# Mutating a minibinder against ParB

How do you hold on to a surface that puts exposed greasy side chains right beside a run of acids? That was the problem posed by this site on the bacterial chromosome partitioning protein ParB. Its helices offered aromatic and aliphatic groups to bury, while the neighbouring loop mixed phenylalanines with carboxylates, which are costly to strip of water.

Target sequence: MTAPPFQSGMRKQYFFRQSPRGLLAWDVDRLVDLTRDLPVRSVPLTEIRELEEHFFGEDEAPTWRSFATHVRLVFEAELAYPIIRASDGAVMDGMHRVTKALVLGRDAIDAVQFATDPAPDHVGCRPDDLPYDEPPDERRR

Starting binder, 83 residues: SEFDFSNARSSNNFFIGLLRLVFAKEQGVDISDPEQRRRLADFVAAQLREFPPPKNQRFFLDLARELFGEDFVRYVLRRFREQ

Here is the predicted structure of the unmutated complex.
Amino acid sequence: MTAPPFQSGMRKQYFFRQSPRGLLAWDVDRLVDLTRDLPVRSVPLTEIRELEEHFFGEDEAPTWRSFATHVRLVFEAELAYPIIRASDGAVMDGMHRVTKALVLGRDAIDAVQFATDPAPDHVGCRPDDLPYDEPPDERRR
Amino acid sequence: SEFDFSNARSSNNFFIGLLRLVFAKEQGVDISDPEQRRRLADFVAAQLREFPPPKNQRFFLDLARELFGEDFVRYVLRRFREQ
């Protein structure tokens, strides 16, 4: 009998962009809903620009807590769910899936992509002021 | 389980390097096998050269120690110094 996988609940996530109007934020749950019927395409990992960016900032080691959190998210990532790309190719959701695909030795990842980006859910926001709800761990109750 | 070293050189991201080390452990790389031990140690030594700030090197070696033990880290450092 194997132990169950980590199940502490899904974290509310946002995709952010800077703009002249301040920080823009998209609710990832809404992005998932909006992309449900878009065609899935296989995208070469060499086209994912974010893989060449510094995840923890240049020349800075992570904290052990931050590292462990991201490792868990990569292990829990499910490659059956396509990543979501903006019209310009930016990854709006799924960088842990991209990372998992890379380290498993894949050359590509399934993606859906907006032809026209949806309007942001929040404009001129601070990340700390956005709603972040983590569901209770229902398995233990 | 199979570890694919061929993708290790495509990363220029410190998190990816750390993650590859974690995945080597998860996939069952066997450091009692001299060839697997050598390849893994050479991967770690290469990461130390790619990310030279001392706090990055220390974090990578601390992770290697947690996953594979002190004897493995001493072996990595021998190979790093010889190269």

All structures and outcomes here are a structural model's predictions, and none was verified by experiment. Each design was built on the best one so far, the parent sequence, and compared with it. Mutations were always in the binder.

## F14V and F15L

In the binder's first helix, Phe14 lay against target Ala61 and Pro62, and Phe15 against target Phe55, Phe56, Phe67, His70 and Val74. After F14V and F15L, the binder likely bound far more loosely. No reliable binding position emerged. Shrinking adjacent rings may have removed too much buried surface, and the pair was discarded.

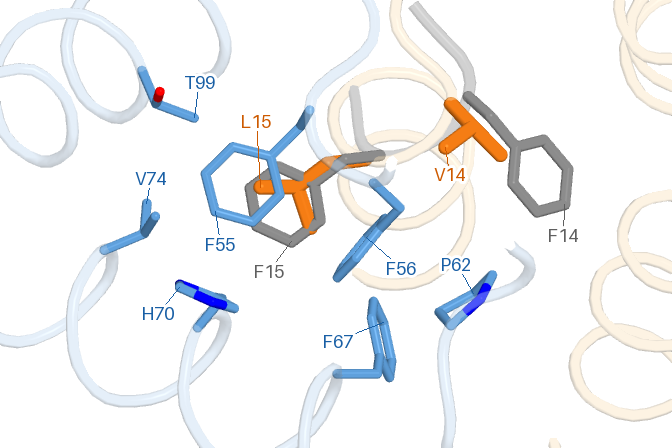
F14V and F15L near target Phe55, Phe56, Pro62 and Phe67, with old side chains gray, new ones orange and target residues blue. In every panel, a dashed line is a polar contact in that particular model; the text counts only contacts that most of the models share.

## F15L and E66K

Here F15L, in that same aromatic cluster, came with a mutation of Glu66, a third-helix residue without a steady partner. Owing to the pair, the predicted complex weakened. Leu15 kept the aromatic contacts, and Lys66 reached target Trp64, but both Leu15 and binder Leu19 lost target Val74. Poorer filling there may have been the cost. The parent sequence stayed.

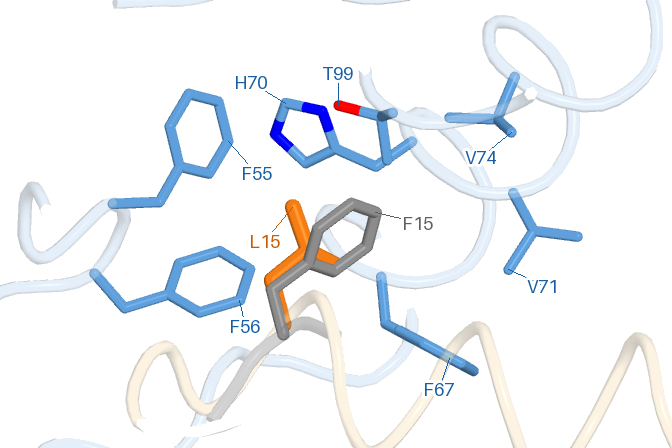
F15L among target Phe55, Phe56, Phe67, His70 and Val74.

## F15L, G17A, N56Q and E66K

Two more mutations joined that pair: Gly17 had no steady contact, and Asn56 hydrogen-bonded to the backbone of target Ala61. According to the model, the four increased binding, and they entered the parent sequence.

Gln56 lay along target Asp59 and Glu60 and bonded to the latter's backbone, while binder Phe14 gained target Phe56. Ala17 made no steady contact, though alanine favors a helix more than glycine does. Longer reach at 56, a steadier helix, or both could explain the difference from the previous design.

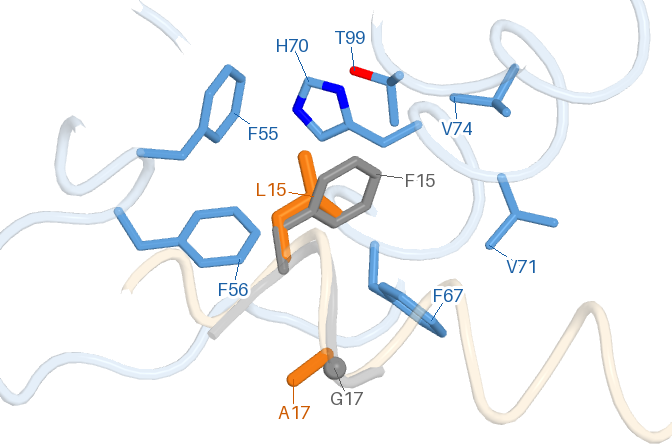
F15L and G17A, with target Phe55, Phe56, Phe67 and His70.

## N7R, A8G, R20K and Q56D

Asn7 grazed target Gly105, Ala8 had no regular partner, Arg20 rested on target Val103, and Gln56 held the acidic loop. In terms of binding, these mutations presumably made the binder far inferior to the parent sequence, and they were dropped. The model found no convincing complex. Asp56 would have faced other carboxylates, a plausible but unisolated cause.

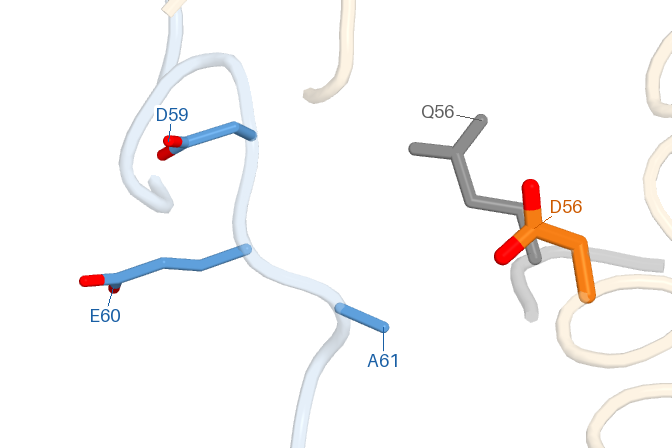
Q56D beside target Asp59, Glu60 and Ala61.

## N12D and D62S

Asn12 brushed target Glu52 and His54, and Asp62 lay against target Trp64. The prediction for N12D with D62S was stronger binding, so both were carried forward. Asp12 only skimmed target Leu102, and Ser62 stayed on the tryptophan. A small neutral group may have suited that ring better than a carboxylate, but the contacts offered no clear explanation.

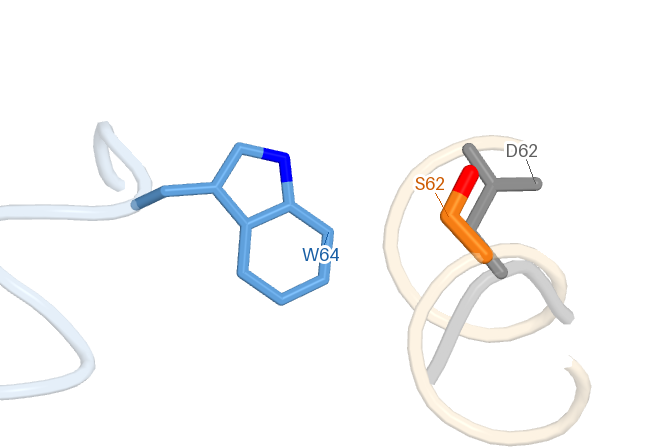
D62S next to target Trp64.

## V22F and F23V

Val22 touched target Phe67, Val71 and Phe75, while Phe23 spanned target Val74, Phe75, Val103 and Leu104. Swapping in V22F and F23V gave a weaker predicted binder, which was not kept. Phe22 lost target Phe67, and Val23 retained only target Val103. The composition was unchanged, but a ring at 22 apparently could not cover the patch vacated at 23.

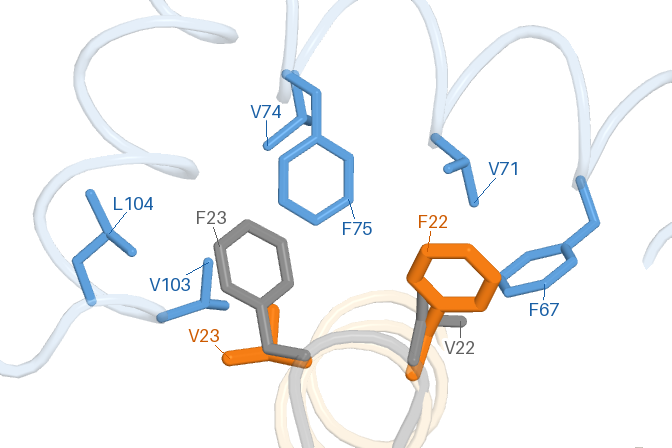
V22F and F23V facing target Phe67, Val71, Phe75, Val103 and Leu104.

## L15V and E26D

Leu15 sat among target Phe55, Phe56, Phe67 and His70, and Glu26 leaned on target Phe75. After L15V and E26D, the binder likely bound much more loosely, and neither was adopted. Asp26 kept its partner, but Val15 reached only the histidine, and binder Phe14 lost target Phe56. Valine was probably too short for this cluster.

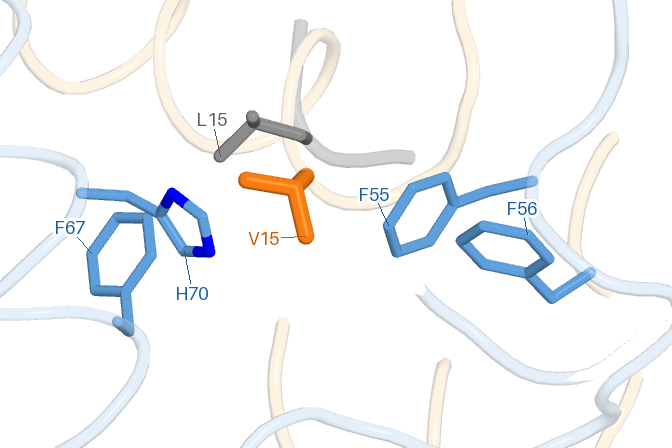
L15V among target Phe55, Phe56, Phe67 and His70.

## N7V, I16A, V22Y and F23I

In the current parent sequence, Asn7 hydrogen-bonded to the backbone of target Leu102, Ile16 touched that same residue, and Val22 and Phe23 covered the hydrophobic helices. Owing to these four mutations, the modelled complex weakened sharply, so they were set aside.

Val7 lost steady contact, Ala16 made only glancing ones, and Tyr22 and Ile23 touched just target Phe75. Binder Asn13 also lost its backbone bond to target Glu53. Polar anchoring and packing probably both suffered.

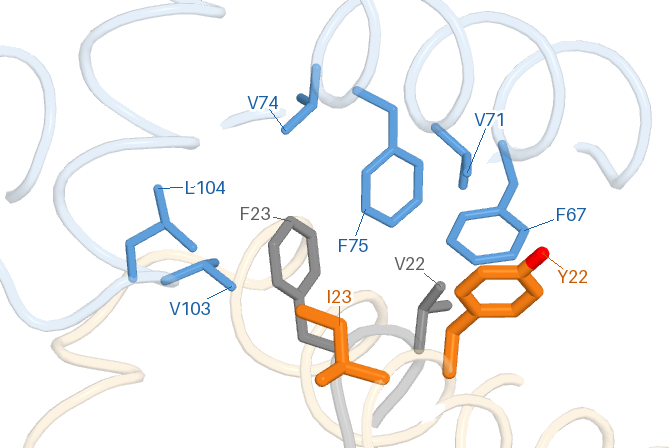
V22Y and F23I near target Phe67, Val74, Phe75 and Val103.

## R20L, P53K, K55Y and Q56Y

Arg20 contacted target Val103, Pro53 met target Asp59, Lys55 formed a salt bridge with target Glu60, and Gln56 bonded to that glutamate's backbone. According to the model, the set greatly decreased binding, and it was rejected. No dependable arrangement remained to inspect. Bulky tyrosines may have fitted the acidic loop poorly, though either other mutation could have contributed.

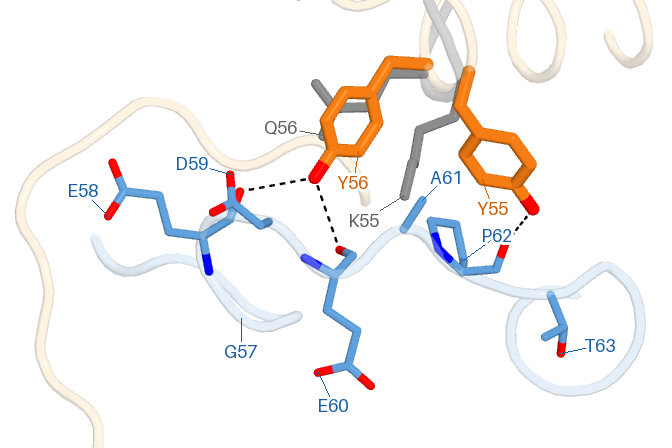
K55Y and Q56Y along target Glu58, Asp59, Glu60 and Ala61.

## L15V and E26L

The mutation of Leu15, in the aromatic cluster, now came with a leucine for Glu26, beside target Phe75. For binding, this design was presumably far inferior to the parent sequence, which stood. Leu26 still touched the ring, but Val15 lost target Phe67 and His70, and binder Asn7 and Phe14 each lost a contact. Again, valine seemed unable to span the cluster.

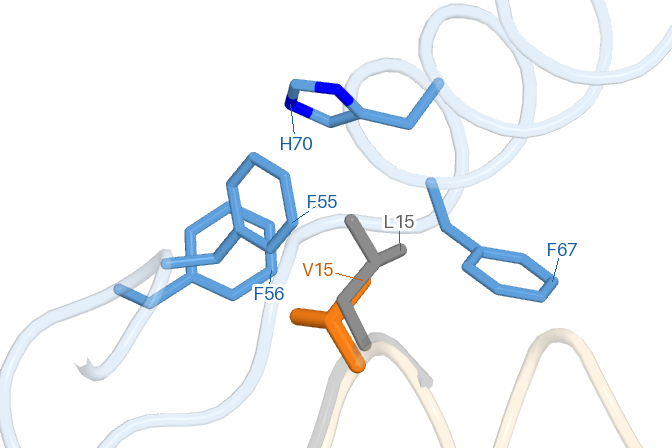
L15V with target Phe55, Phe56, Phe67 and His70.

## R20F, K55S, Q56P and K66I

Arg20 lay on target Val103, Lys55 and Gln56 engaged target Glu60, and Lys66 flanked target Trp64. The forecast for these mutations was much weaker binding, and none was retained. The binder could not be placed with confidence. Proline cannot replace glutamine's hydrogen bond, and losing three positive charges may have hurt against an acidic site.

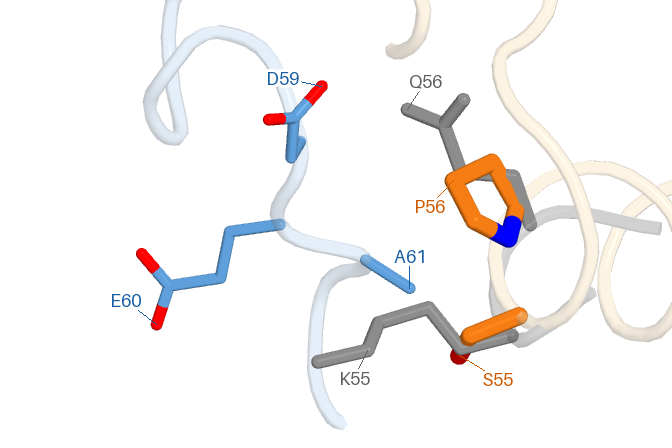
K55S and Q56P beside target Asp59, Glu60 and Ala61.

## S11N, R20E, F23M and F59L

Ser11 skirted target Leu51 and Glu52, Arg20 and Phe23 shared target Val103, and Phe59 nestled against target Ala61, Pro62, Trp64 and Phe67. With these swapped in, the binder ended up far weaker in the prediction, and the set was abandoned. No credible complex formed. Removing two well-packed rings was a likely cause, as was the charge reversal.

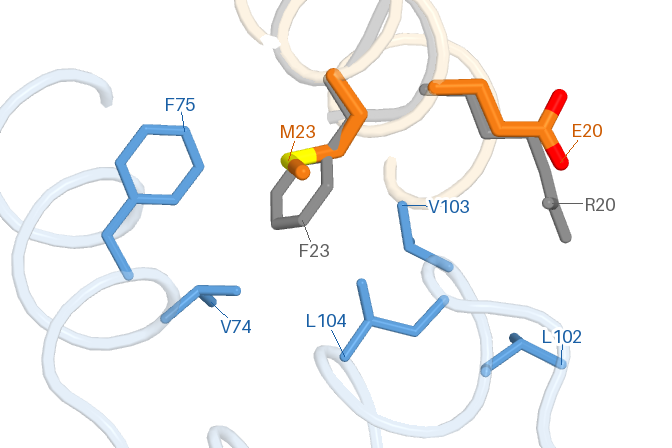
R20E and F23M, overlaid on the earlier design's pose, near target Val74, Phe75, Val103 and Leu104.

## N7D and N13E

Both asparagines hydrogen-bonded to target backbone, Asn7 at Leu102 and Asn13 at Glu53. After N7D and N13E, the binder likely bound far more loosely, and the parent sequence remained. The model settled on no trustworthy position. Carboxylates cannot donate hydrogen bonds as amides do, and Glu13 may also have been repelled by target Glu52 and Glu53.

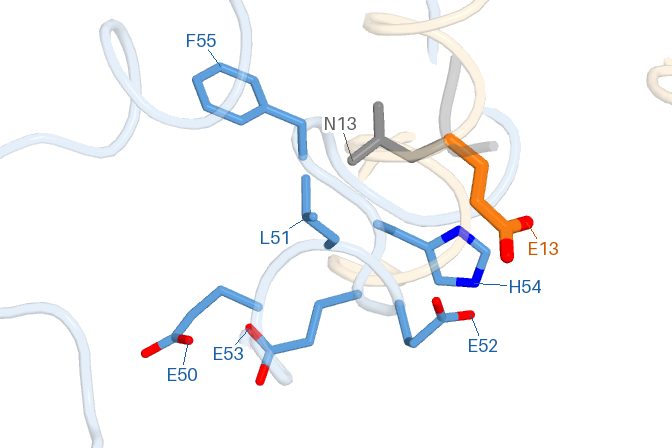
N13E, overlaid on the earlier design's pose, beside target Glu52, Glu53 and His54.

## R20W and K66Q

The long chains of Arg20 and Lys66 rested on target Val103 and Trp64, respectively. Owing to R20W and K66Q, the computed complex weakened greatly, and both were dropped. Trp20 still met the valine, but Gln66 hardly reached the tryptophan. Binder Asn7 lost its bond to target Leu102, and binder Asp12 came close to target Glu52, suggesting a disturbed loop and some repulsion.

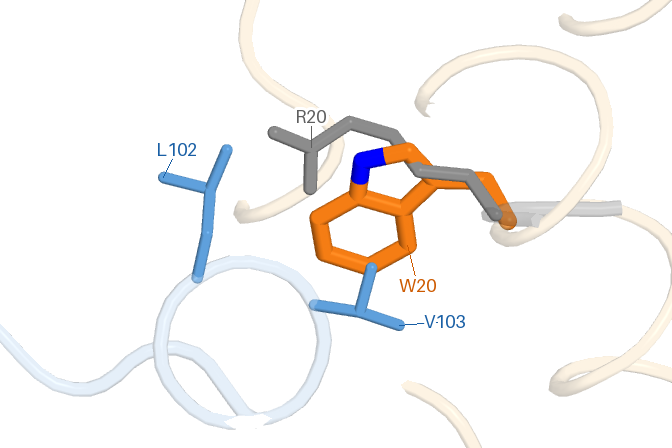
R20W next to target Leu102 and Val103.

## D12V and F14M

Asp12 only grazed target Leu102, whereas Phe14 covered target Phe56, Ala61 and Pro62. According to the model, D12V with F14M decreased binding substantially, so neither was kept. Met14 had the same partners, Val12 found target His54, and other hydrophobic contacts appeared, although binder Asn7 lost its bond to target Leu102. The contacts explained little, but flexible methionine may have replaced a flat ring poorly.

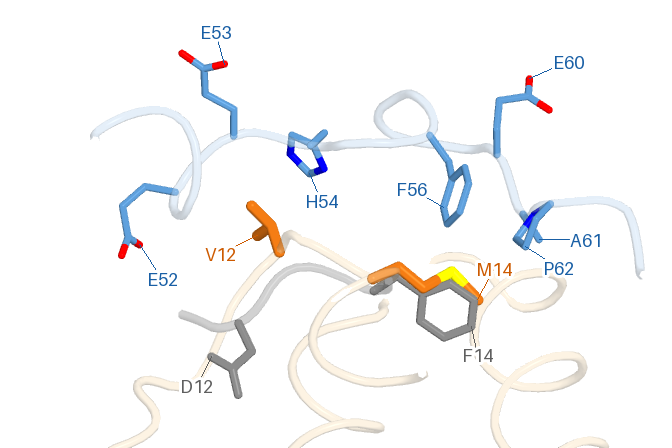
D12V and F14M near target His54, Phe56, Ala61 and Pro62.

## E26D and P53G

Glu26 leaned on target Phe75, and Pro53, in the loop before the third helix, touched target Asp59. In terms of binding, the pair presumably made the binder superior to the parent sequence, and both were adopted.

Asp26 kept its contact, while Gly53 largely withdrew. Binder Pro52 now met target Glu58 and Asp59, and binder Lys55 traded its salt bridge for a backbone hydrogen bond to target Asp59. Glycine may have let the loop settle differently. Since E26D was tolerated here, L15V looked the likelier culprit in their earlier pairing.

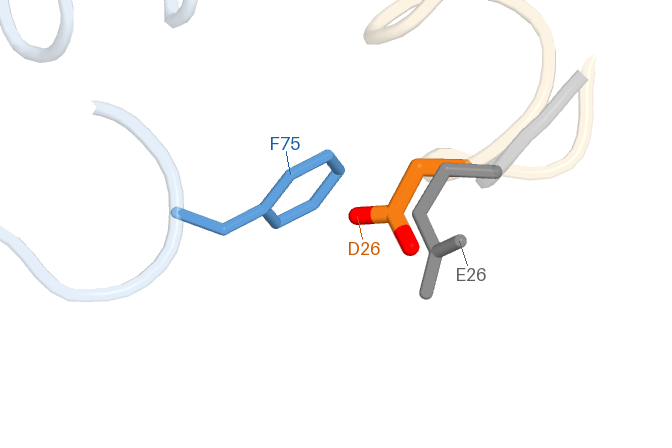
E26D against target Phe75.

## L19I and F59L

Leu19 contacted target Val71, and Phe59 lay against target Ala61, Pro62, Trp64 and Phe67. The prediction for L19I with F59L was much weaker binding, and they were discarded. No reliable complex emerged. Both preserved hydrophobicity, so shape probably mattered: isoleucine branches nearer the backbone, and leucine lacks phenylalanine's broad face.

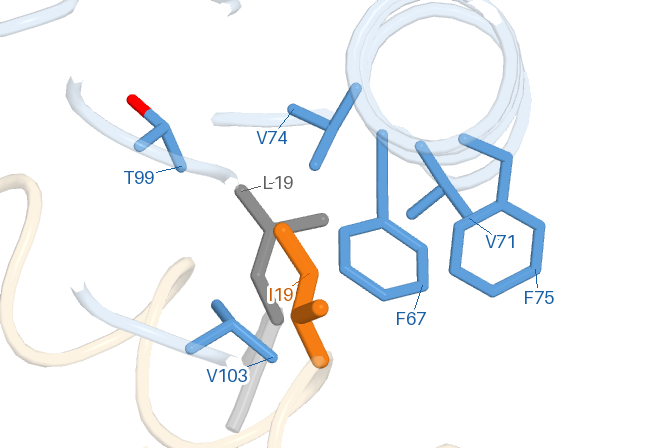
L19I near target Phe67, Val71, Val74 and Val103.

## Q27R and Q36K

Gln27 just brushed target Leu104, and Gln36, in the second helix, had no steady target contact. With Q27R and Q36K swapped in, the binder was expected to bind much like the parent sequence, which was retained. Arg27 remained marginal and Lys36 stayed clear, so the added charges probably lay too far out to matter.

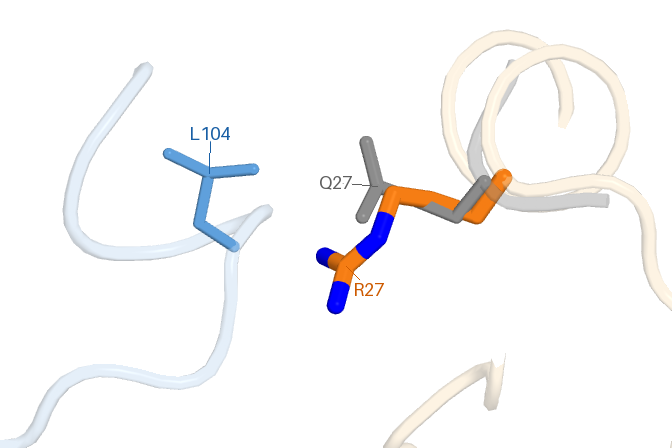
Q27R beside target Leu104.

## N13R and F14Y

Asn13 bonded to the backbone of target Glu53, and Phe14 covered target Phe56, Ala61 and Pro62. After N13R and F14Y, the binder likely bound far more loosely, and the pair was rejected.

Tyr14 kept those partners, but Arg13 found no steady one and the binder shifted. Hydrogen bonds from binder Asn7 to target Leu102 and Arg106, and from binder Ser11 to target Glu52, disappeared. As neither glutamate nor arginine had helped at 13, a short amide's fit may have mattered more than charge, though neither was tested alone.

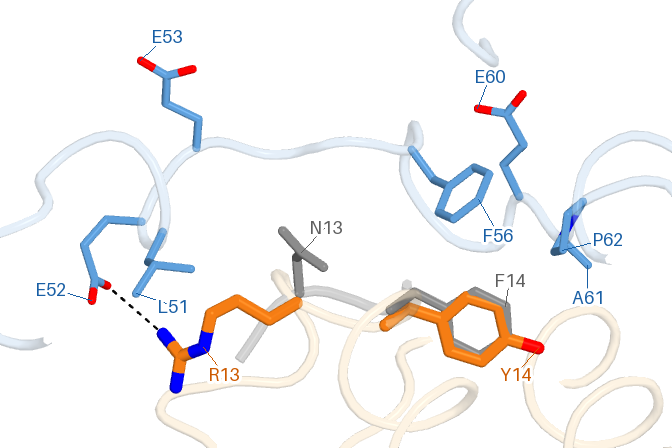
N13R and F14Y near target Glu52, Glu53, Phe56 and Pro62.

## What this target wanted

The best design carried N12D, F15L, G17A, E26D, P53G, N56Q, D62S and E66K. It was predicted to bind far better than the start, with a confidently modelled interface.

Final sequence: SEFDFSNARSSDNFLIALLRLVFAKDQGVDISDPEQRRRLADFVAAQLREFPGPKQQRFFLSLARKLFGEDFVRYVLRRFREQ

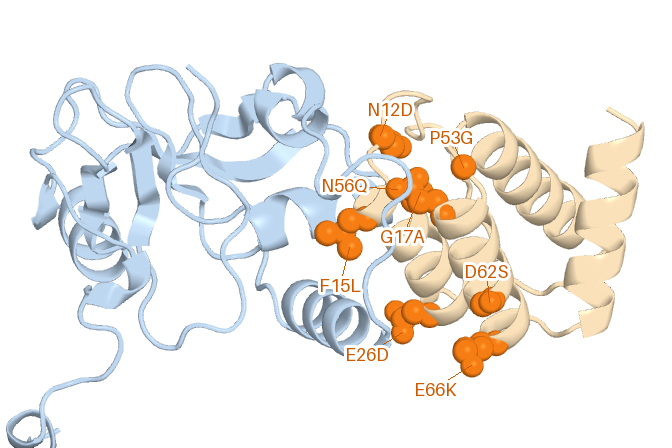
The whole final complex, with the target pale blue, the binder pale orange and side chains that differ from the start as orange spheres.

The predictions favored a closely fitted hydrophobic core from the binder's first and third helices. It had phenylalanines at 14, 23 and 59, a side chain at least as long as leucine at 15, and aliphatic Ile16, Leu18, Leu19, Val22 and Leu63. Binder Arg20 covered target Val103, while binder Ser62 and Lys66 flanked target Trp64.

At the edges, they favored amides at binder positions 7, 13 and 56 that bonded to target backbone, with Gly53 and Lys55 beside the acidic loop. Because mutations always came in groups, these individual preferences remained inferences. The predictions argued against shrinking the core rings, putting valine at 15, moving the bulk from 23 to 22, replacing Arg20, and exchanging the anchoring amides for charged or hydrophobic side chains.